Redesigning a minibinder for a mycobacterial Dps protein

The target is the DNA protection during starvation protein (Dps) of Mycolicibacterium smegmatis. Its site is a mostly helical surface of nonpolar and aromatic side chains mixed with charged ones.

Target sequence: MTSFTIPGLSDKKASDVADLLQKQLSTYNDLHLTLKHVHWNVVGPNFIGVHEMIDPQVELVRGYADEVAERIATLGKSPKGTPGAIIKDRTWDDYSVERDTVQAHLAALDLVYNGVIEDTRKSIEKLEDLDLVSQDLLIAHAGELEKFQWFVRAHLESAGGQLTHEGQSTEKGAADKARRKSA

Starting binder, 80 residues: QSFAKLPPEESRALYERLRAEALRLRAEVERLRAEGAPPDPELEAELGATKFDYHQISFFIYVKGSKPERDRVFAEARSL

Modelled complex:
Amino acid sequence: MTSFTIPGLSDKKASDVADLLQKQLSTYNDLHLTLKHVHWNVVGPNFIGVHEMIDPQVELVRGYADEVAERIATLGKSPKGTPGAIIKDRTWDDYSVERDTVQAHLAALDLVYNGVIEDTRKSIEKLEDLDLVSQDLLIAHAGELEKFQWFVRAHLESAGGQLTHEGQSTEKGAADKARRKSA
Amino acid sequence: QSFAKLPPEESRALYERLRAEALRLRAEVERLRAEGAPPDPELEAELGATKFDYHQISFFIYVKGSKPERDRVFAEARSL
Repeated sequence: MTSFTIPGLSDKKASDVADLLQKQLSTYNDLHLTLKHVHWNVVGPNFIGVHEMIDPQVELVRGYADEVAERIATLGKSPKGTPGAIIKDRTWDDYSVERDTVQAHLAALDLVYNGVIEDTRKSIEKLEDLDLVSQDLLIAHAGELEKFQWFVRAHLESAGGQLTHEGQSTEKGAADKARRKSA
Repeated sequence: QSFAKLPPEESRALYERLRAEALRLRAEVERLRAEGAPPDPELEAELGATKFDYHQISFFIYVKGSKPERDRVFAEARSL
């Protein structure tokens, strides 16, 4: 079965933890590709700043993916890093914004980060009774993801603290609303 | 405007200048509002543009910084 069981963690728990972590790995792989897509497609006023802020975030998320994959391997399981695994595990819509403005992409990214952070927090909750070491890993990731989302929102903020895509539940809807307000 | 490759000393100087400017502009907007004056669209646009640049340099200092510097910059950026 596995050659790398963790002392003090049952085979059943190790399997349950690895299943949760696989969802997280697929989420991170989707996220850093989505960030790179934004990097290639952002245009218009202020695009250079956003274009350049995305790459450090891509590298951080790739690091999170690597840490999660290594934890799965430590548990004696095989991490799945292929595009097929992303598609199989995805419970969210594919990113739909194409060549568009800073406001459009940042508004859409905010919704992406909402979904990622909510799912990450659910996994953190489940890991409390399964594996505190894996829980600690995801807690650290969640803190950094929330800070990047704050930076996204800081750039969307006009005078008064309101988000331009308020009331939208889809990336395209948020992008459309943000674009109209900035015109 | 590209902040990604600024040397550390230049980044810190720009950070302080933009933060001071954003705080001054915000205080001026708040003062006008407290006096019941009509909004000044040019002033509010200047504040918005300055805050955008401030949050940009804040992000680049944050991602390159040690943990104490990251915590400090994030806390200061949130206040603005």

At the start, the binder's second helix sets F52, H55, Q56, F59, F60, Y62 and V63 against the site. Its third helix meets the target around W150, and its opening loop reaches target E52. All structures here are computer models, and the outcomes are predicted from them rather than measured.

Q: The first round makes A49S and F59W in the binder's second helix. What happens?

A: Predicted binding is improved, and this design becomes the current lead. Tryptophan keeps phenylalanine's contacts with target M53, P56, F148 and F151, reaches Q57, and hydrogen bonds to the M53 backbone. Binder position 49 has no lasting contact either way. W59 looks the likelier contributor, but the two changes come together.

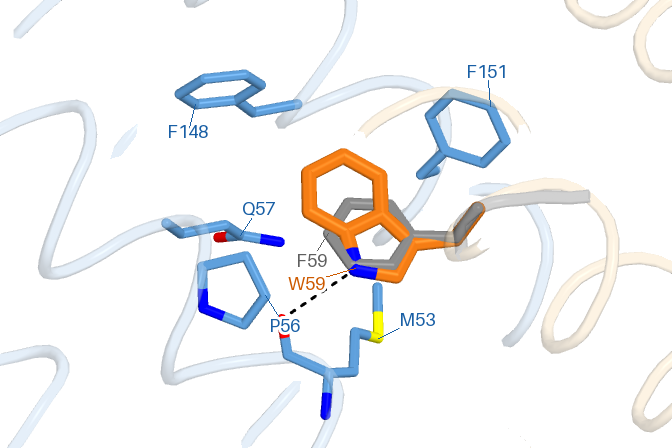
F59W beside target M53, P56, Q57, F148 and F151, with the old side chain gray, the new one orange and target residues blue. In every panel, a dashed line is a polar contact in that particular model; the text counts only contacts that most of the models share.

Q: What does A4N do in the opening loop?

A: It reduces predicted binding, so alanine stays. Both side chains rest on target E52, and new contacts appear elsewhere, which leaves the loss unexplained.

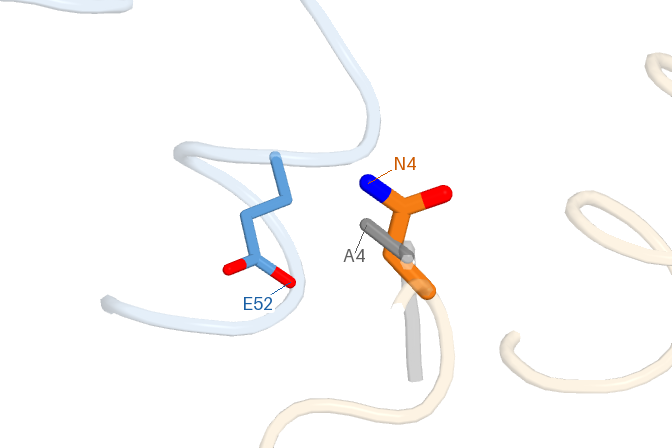
A4N beside target E52.

Q: How does R19F in the first helix fare with Q56H in the second?

A: Predicted binding is about unchanged, and neither is kept. Glutamine touches target G49 and hydrogen bonds to H155, whereas histidine lies against I48, G49 and E52 and bonds to E52, trading one polar partner for another. Binder position 19 does not engage the target.

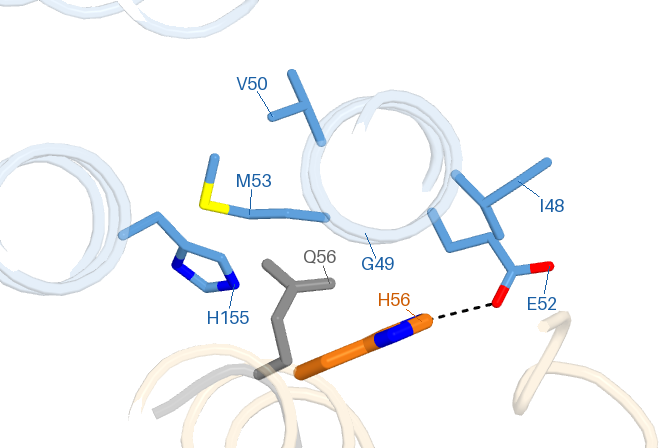
Q56H among target I48, G49, E52 and H155.

Q: And Q56H by itself?

A: Predicted binding is reduced, and glutamine remains. Histidine here hydrogen bonds to target E52, H155 and the G49 backbone, but binder F60 leaves target M53 and binder V63 leaves target P56. The previous round loses those contacts too, so they do not fully explain the result.

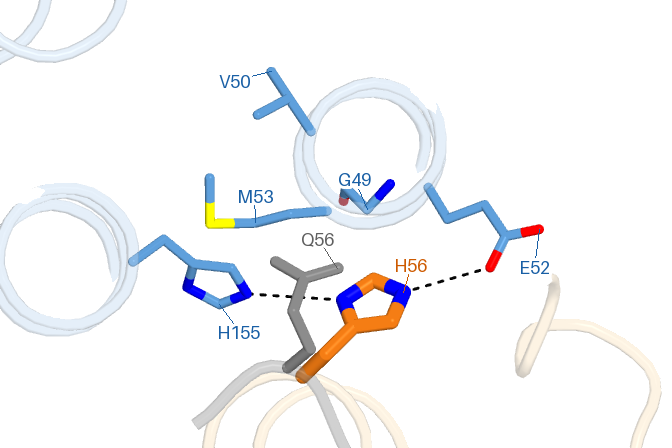
Q56H with target G49, E52, M53 and H155.

Q: What follows from W59V?

A: Predicted binding is greatly reduced, so tryptophan stays. Valine still meets target M53, F148 and F151 but gives up P56, Q57 and the backbone hydrogen bond. A short, branched side chain probably cannot span this broad patch.

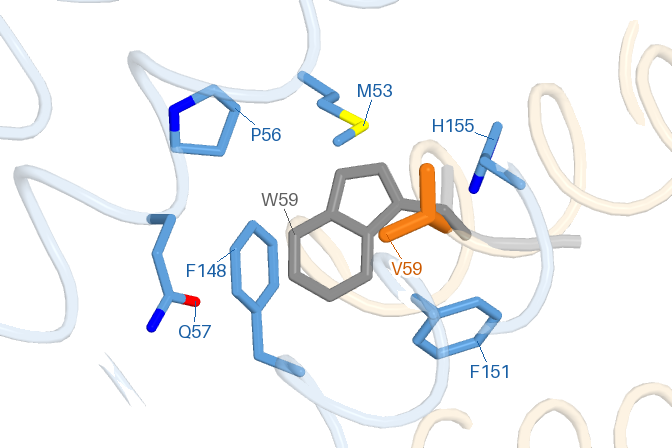
W59V facing target M53, P56, Q57, F148 and F151.

Q: Suppose the second helix takes H55Y and S58I?

A: The pair sharply reduces predicted binding and is dropped. Tyrosine meets target W150 and A154 as histidine does, while isoleucine presses on target F151, which serine only grazes. This round alone cannot assign the blame.

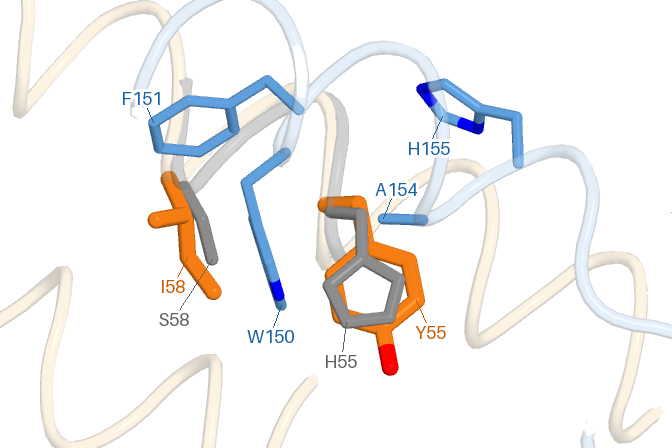
H55Y and S58I near target W150, F151 and A154.

Q: What about three larger aromatics, H55W, Q56Y and F60Y?

A: Predicted binding is much reduced, and the current lead stands. Binder W55 adds target S158, and Y56 adds target N46, V50 and M53. However, Y60 only skims target E52 and M53, where phenylalanine rests, and binder W59 loses target Q57, F148 and its bond to M53. The added bulk may unseat its neighbors.

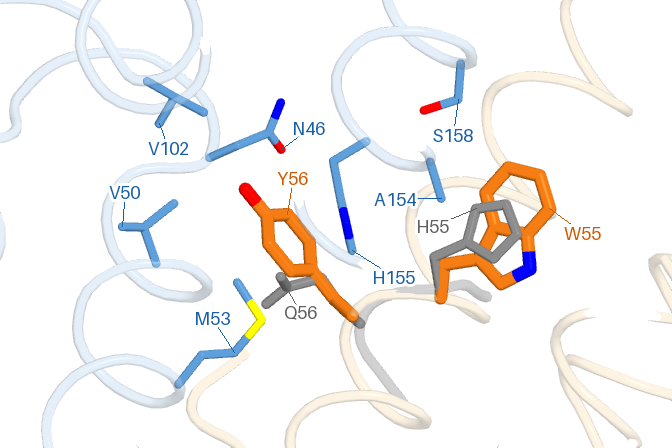
Q56Y and H55W with target N46, V50, M53, A154 and S158.

Q: How does S58L do alone?

A: It reduces predicted binding by a wide margin, so serine stays. Like serine, leucine hardly reaches target F151, and the contacts show no clear cause. Together with the S58I round, this suggests that position 58 tolerates bulky nonpolar side chains poorly.

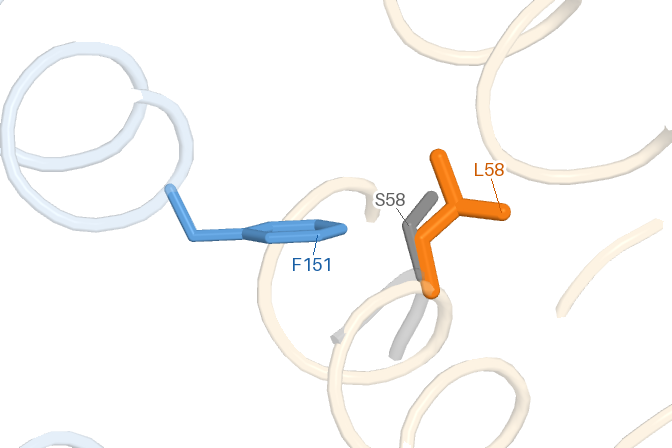
S58L next to target F151.

Q: What comes of Q56H and W59L, with F74V in the third helix?

A: Predicted binding is greatly reduced, and none is kept. Leucine retains only target M53 and F151. Valine just brushes target K147, where phenylalanine covers K147, W150 and F151. Histidine adds a bond to target E52, but shrinking two aromatics probably costs too much nonpolar contact.

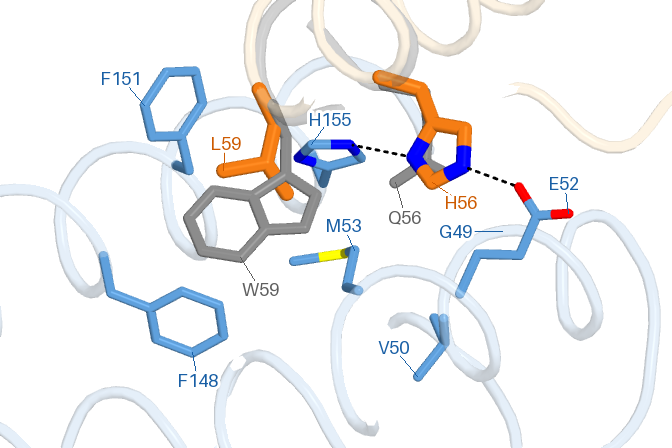
Q56H and W59L near target E52, M53, F151 and H155.

Q: Where do Q56W and V63Y take the design?

A: They leave predicted binding essentially unchanged and are set aside. Binder W56 gains target I48 and a bond to E52, while Y63 extends beyond target P56 to L60 and bonds to target E59. These gains may be offset at target M53, which loses its bond from binder W59 and its contact with binder F60.

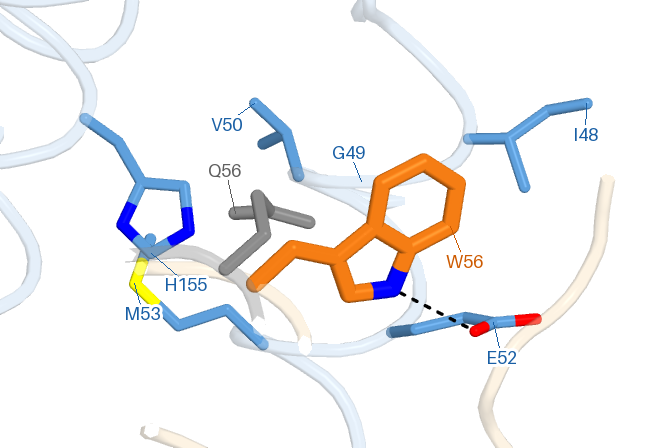
Q56W among target I48, G49, E52 and H155.

Q: What if E46R, H55Y and Q56H come together in the second helix?

A: Predicted binding is slightly improved, and all three enter the current lead. Tyrosine keeps target W150 and A154 and adds S158. H56 bonds to target E52 instead of H155, and the backbone of binder F3 and A4 also bonds to E52. Binder position 46 has no stable contact before or after. Since Q56H alone does worse, the benefit seems to depend on its companions.

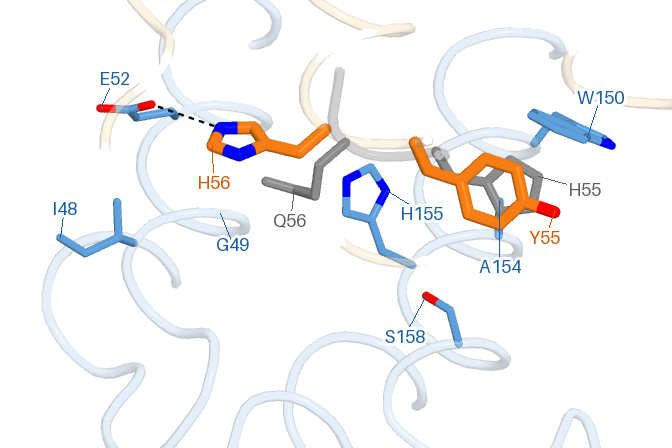
H55Y and Q56H with target G49, E52, W150, A154 and S158.

Q: What is the effect of V63I, with R78F in the third helix?

A: Predicted binding stays about level, and neither is adopted. Isoleucine firms up valine's now faint contact with target P56, and phenylalanine lies on target W150 as arginine does. Meanwhile binder Y62 loses its bond to target E144 and binder F74 leaves target F151, perhaps cancelling any gain.

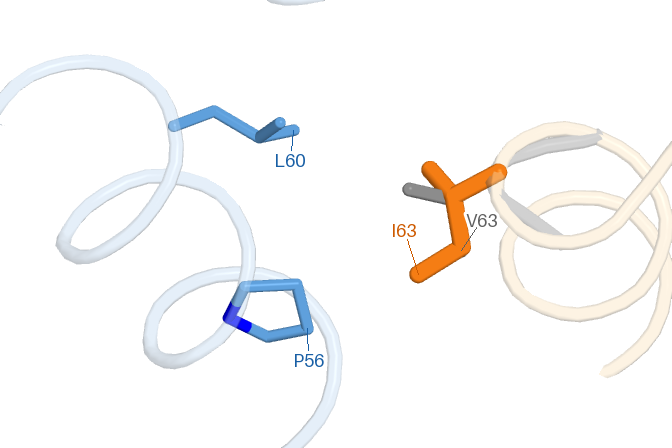
V63I beside target P56 and L60.

Q: How do H56L, S58G and Y62D fare?

A: They reduce predicted binding and are discarded. Leucine cannot make histidine's side-chain bond to target E52. Aspartate forms a salt bridge with target K147 but forfeits tyrosine's bond to E144 and its contact with F151. Glycine, still only grazing target F151, may loosen the helix. Any of the three could contribute.

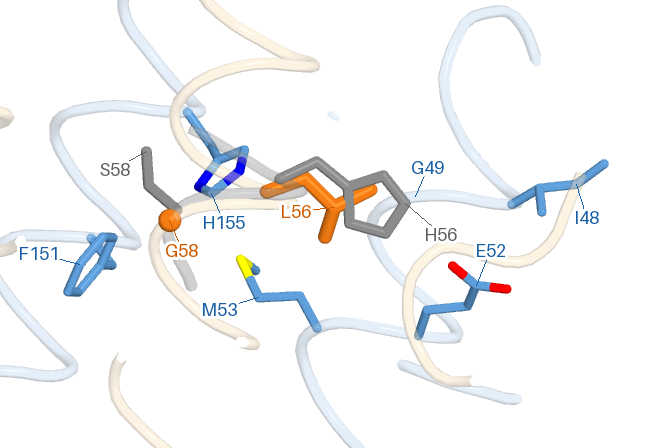
H56L and S58G near target G49, E52, M53 and F151.

Q: What about Q1L in the loop, F52Y in the second helix and A77Y in the third?

A: Predicted binding is strongly reduced, so the current lead holds. Position 1 stays marginal. Binder Y52 adds bonds to the backbone of target N46 and V50, and Y77 to that of target W150. Yet binder Y55 loses target W150, and W59 its bond to target M53. The larger side chains may displace established contacts.

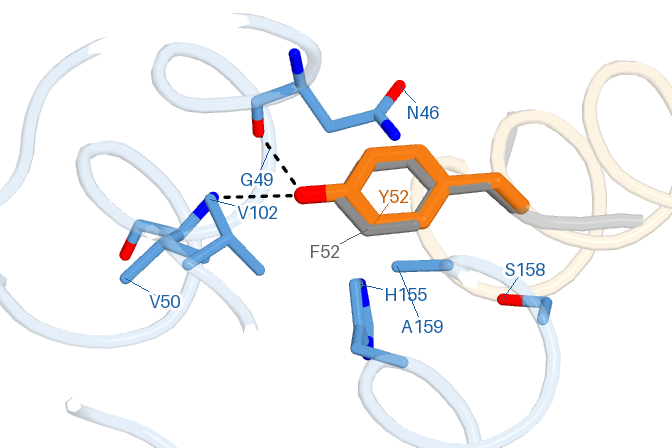
F52Y among target N46, G49, V50 and H155.

Q: What happens with two charged residues, W59R and V63E?

A: Predicted binding is reduced, and both are dropped. Arginine bonds to target Q57 and touches F151 but abandons M53, P56 and F148, while glutamate sits against target P56. Charges probably suit this largely nonpolar patch poorly.

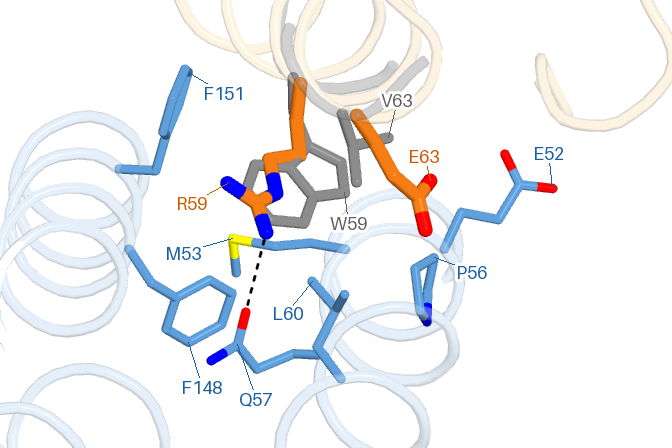
W59R and V63E facing target M53, P56, Q57 and F151.

Q: And if W59F restores the original ring?

A: Predicted binding is about unchanged, and tryptophan is retained. Phenylalanine covers target M53, P56, Q57, F148 and F151 without the hydrogen bond, suggesting that aromatic coverage matters more than that bond.

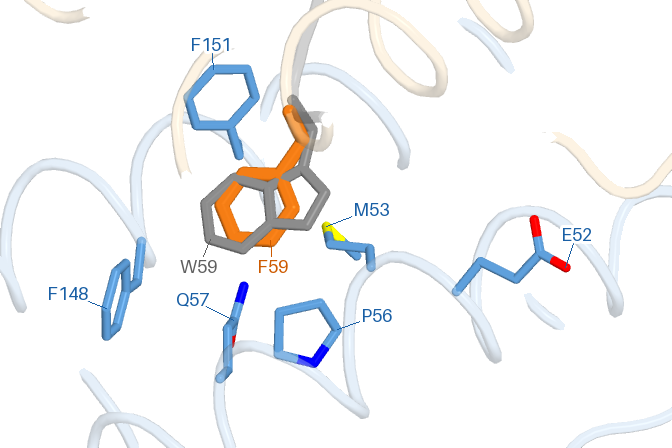
W59F against target M53, P56, Q57, F148 and F151.

Q: What does F60L do, one step along the helix?

A: It improves predicted binding and joins the current lead. Leucine rests on target E52 as phenylalanine does. Around it, binder H56 gains target I48, binder V63 regains target P56, and W59 adds a bond to the target E52 backbone. The smaller side chain may let the helix settle more closely.

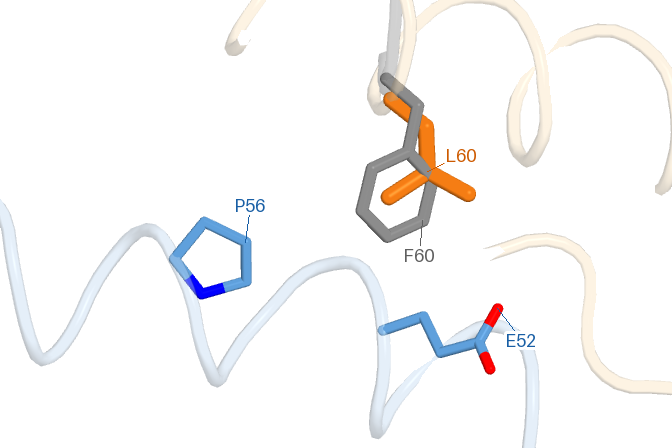
F60L beside target E52 and P56.

Q: With binder L60 in place, how does W59F fare?

A: Predicted binding is again roughly unchanged, and W59 stays. Phenylalanine lacks the bonds to the backbone of target E52 and M53 but covers the same patch, which again points to the ring as the main contributor.

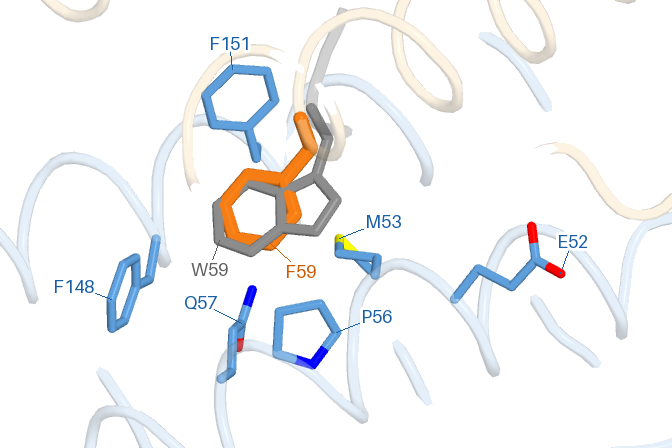
W59F with target E52, M53, P56, F148 and F151.

Q: What results from S2L in the loop together with V63L?

A: Predicted binding is probably reduced, and neither is kept. L2 loses serine's hydrogen bond to target E52, while L63 touches target P56 as valine does. The missing hydroxyl is a plausible cause, though it is not tested alone.

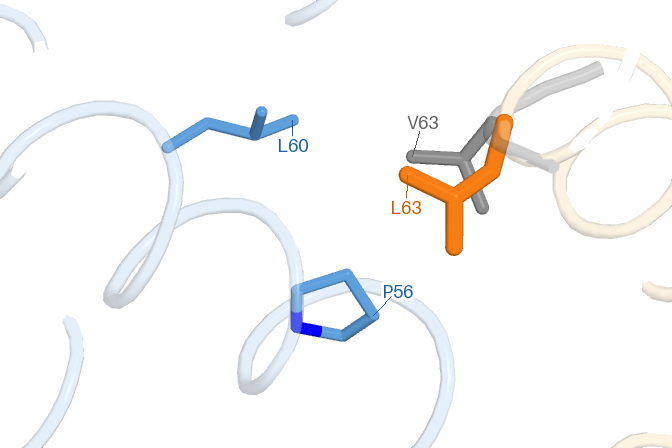
V63L near target P56 and L60.

The best design overall comes from the F60L round. It carries E46R, A49S, H55Y, Q56H, F59W and F60L, and its predicted binding is greatly improved over the start, with a confidently modeled interface.

Final sequence: QSFAKLPPEESRALYERLRAEALRLRAEVERLRAEGAPPDPELEARLGSTKFDYYHISWLIYVKGSKPERDRVFAEARSL

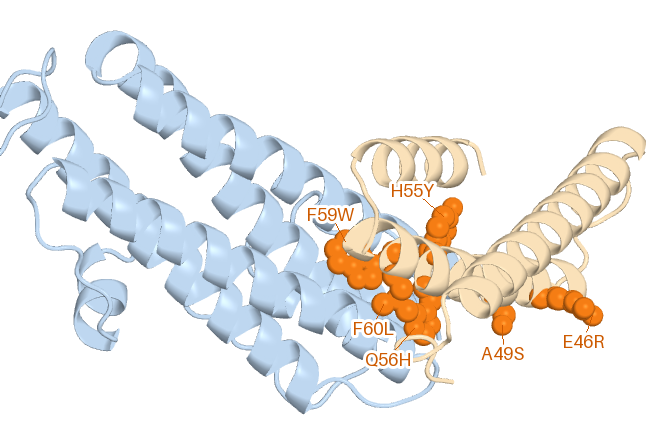
The final complex, with the target pale blue, the binder pale orange and side chains that differ from the start as orange spheres.

For this target, the predictions favor an aromatic ring at binder position 59, tryptophan or phenylalanine, spread over target M53, P56, Q57, F148 and F151. Binder Y55, Y62 and F74 cover the target helix around W150 and F151, with Y62 also bonding to target E144, while binder F52 meets target N46 and H155. The evidence for keeping these four aromatic comes from their contacts and from combined changes. Target E52 is the polar anchor, taking hydrogen bonds from binder S2, the loop backbone and H56, although histidine's value depends on context.

The predictions also favor modest size nearby in the binder: leucine over phenylalanine at 60, a small serine at 58, and alanine over asparagine at 4, with valine sufficient at 63. They disfavor aliphatic or charged residues at 59, bulk at 58, and several enlarged rings crowded into the interface. Extra hydrogen bonds alone are no assurance of better predicted binding.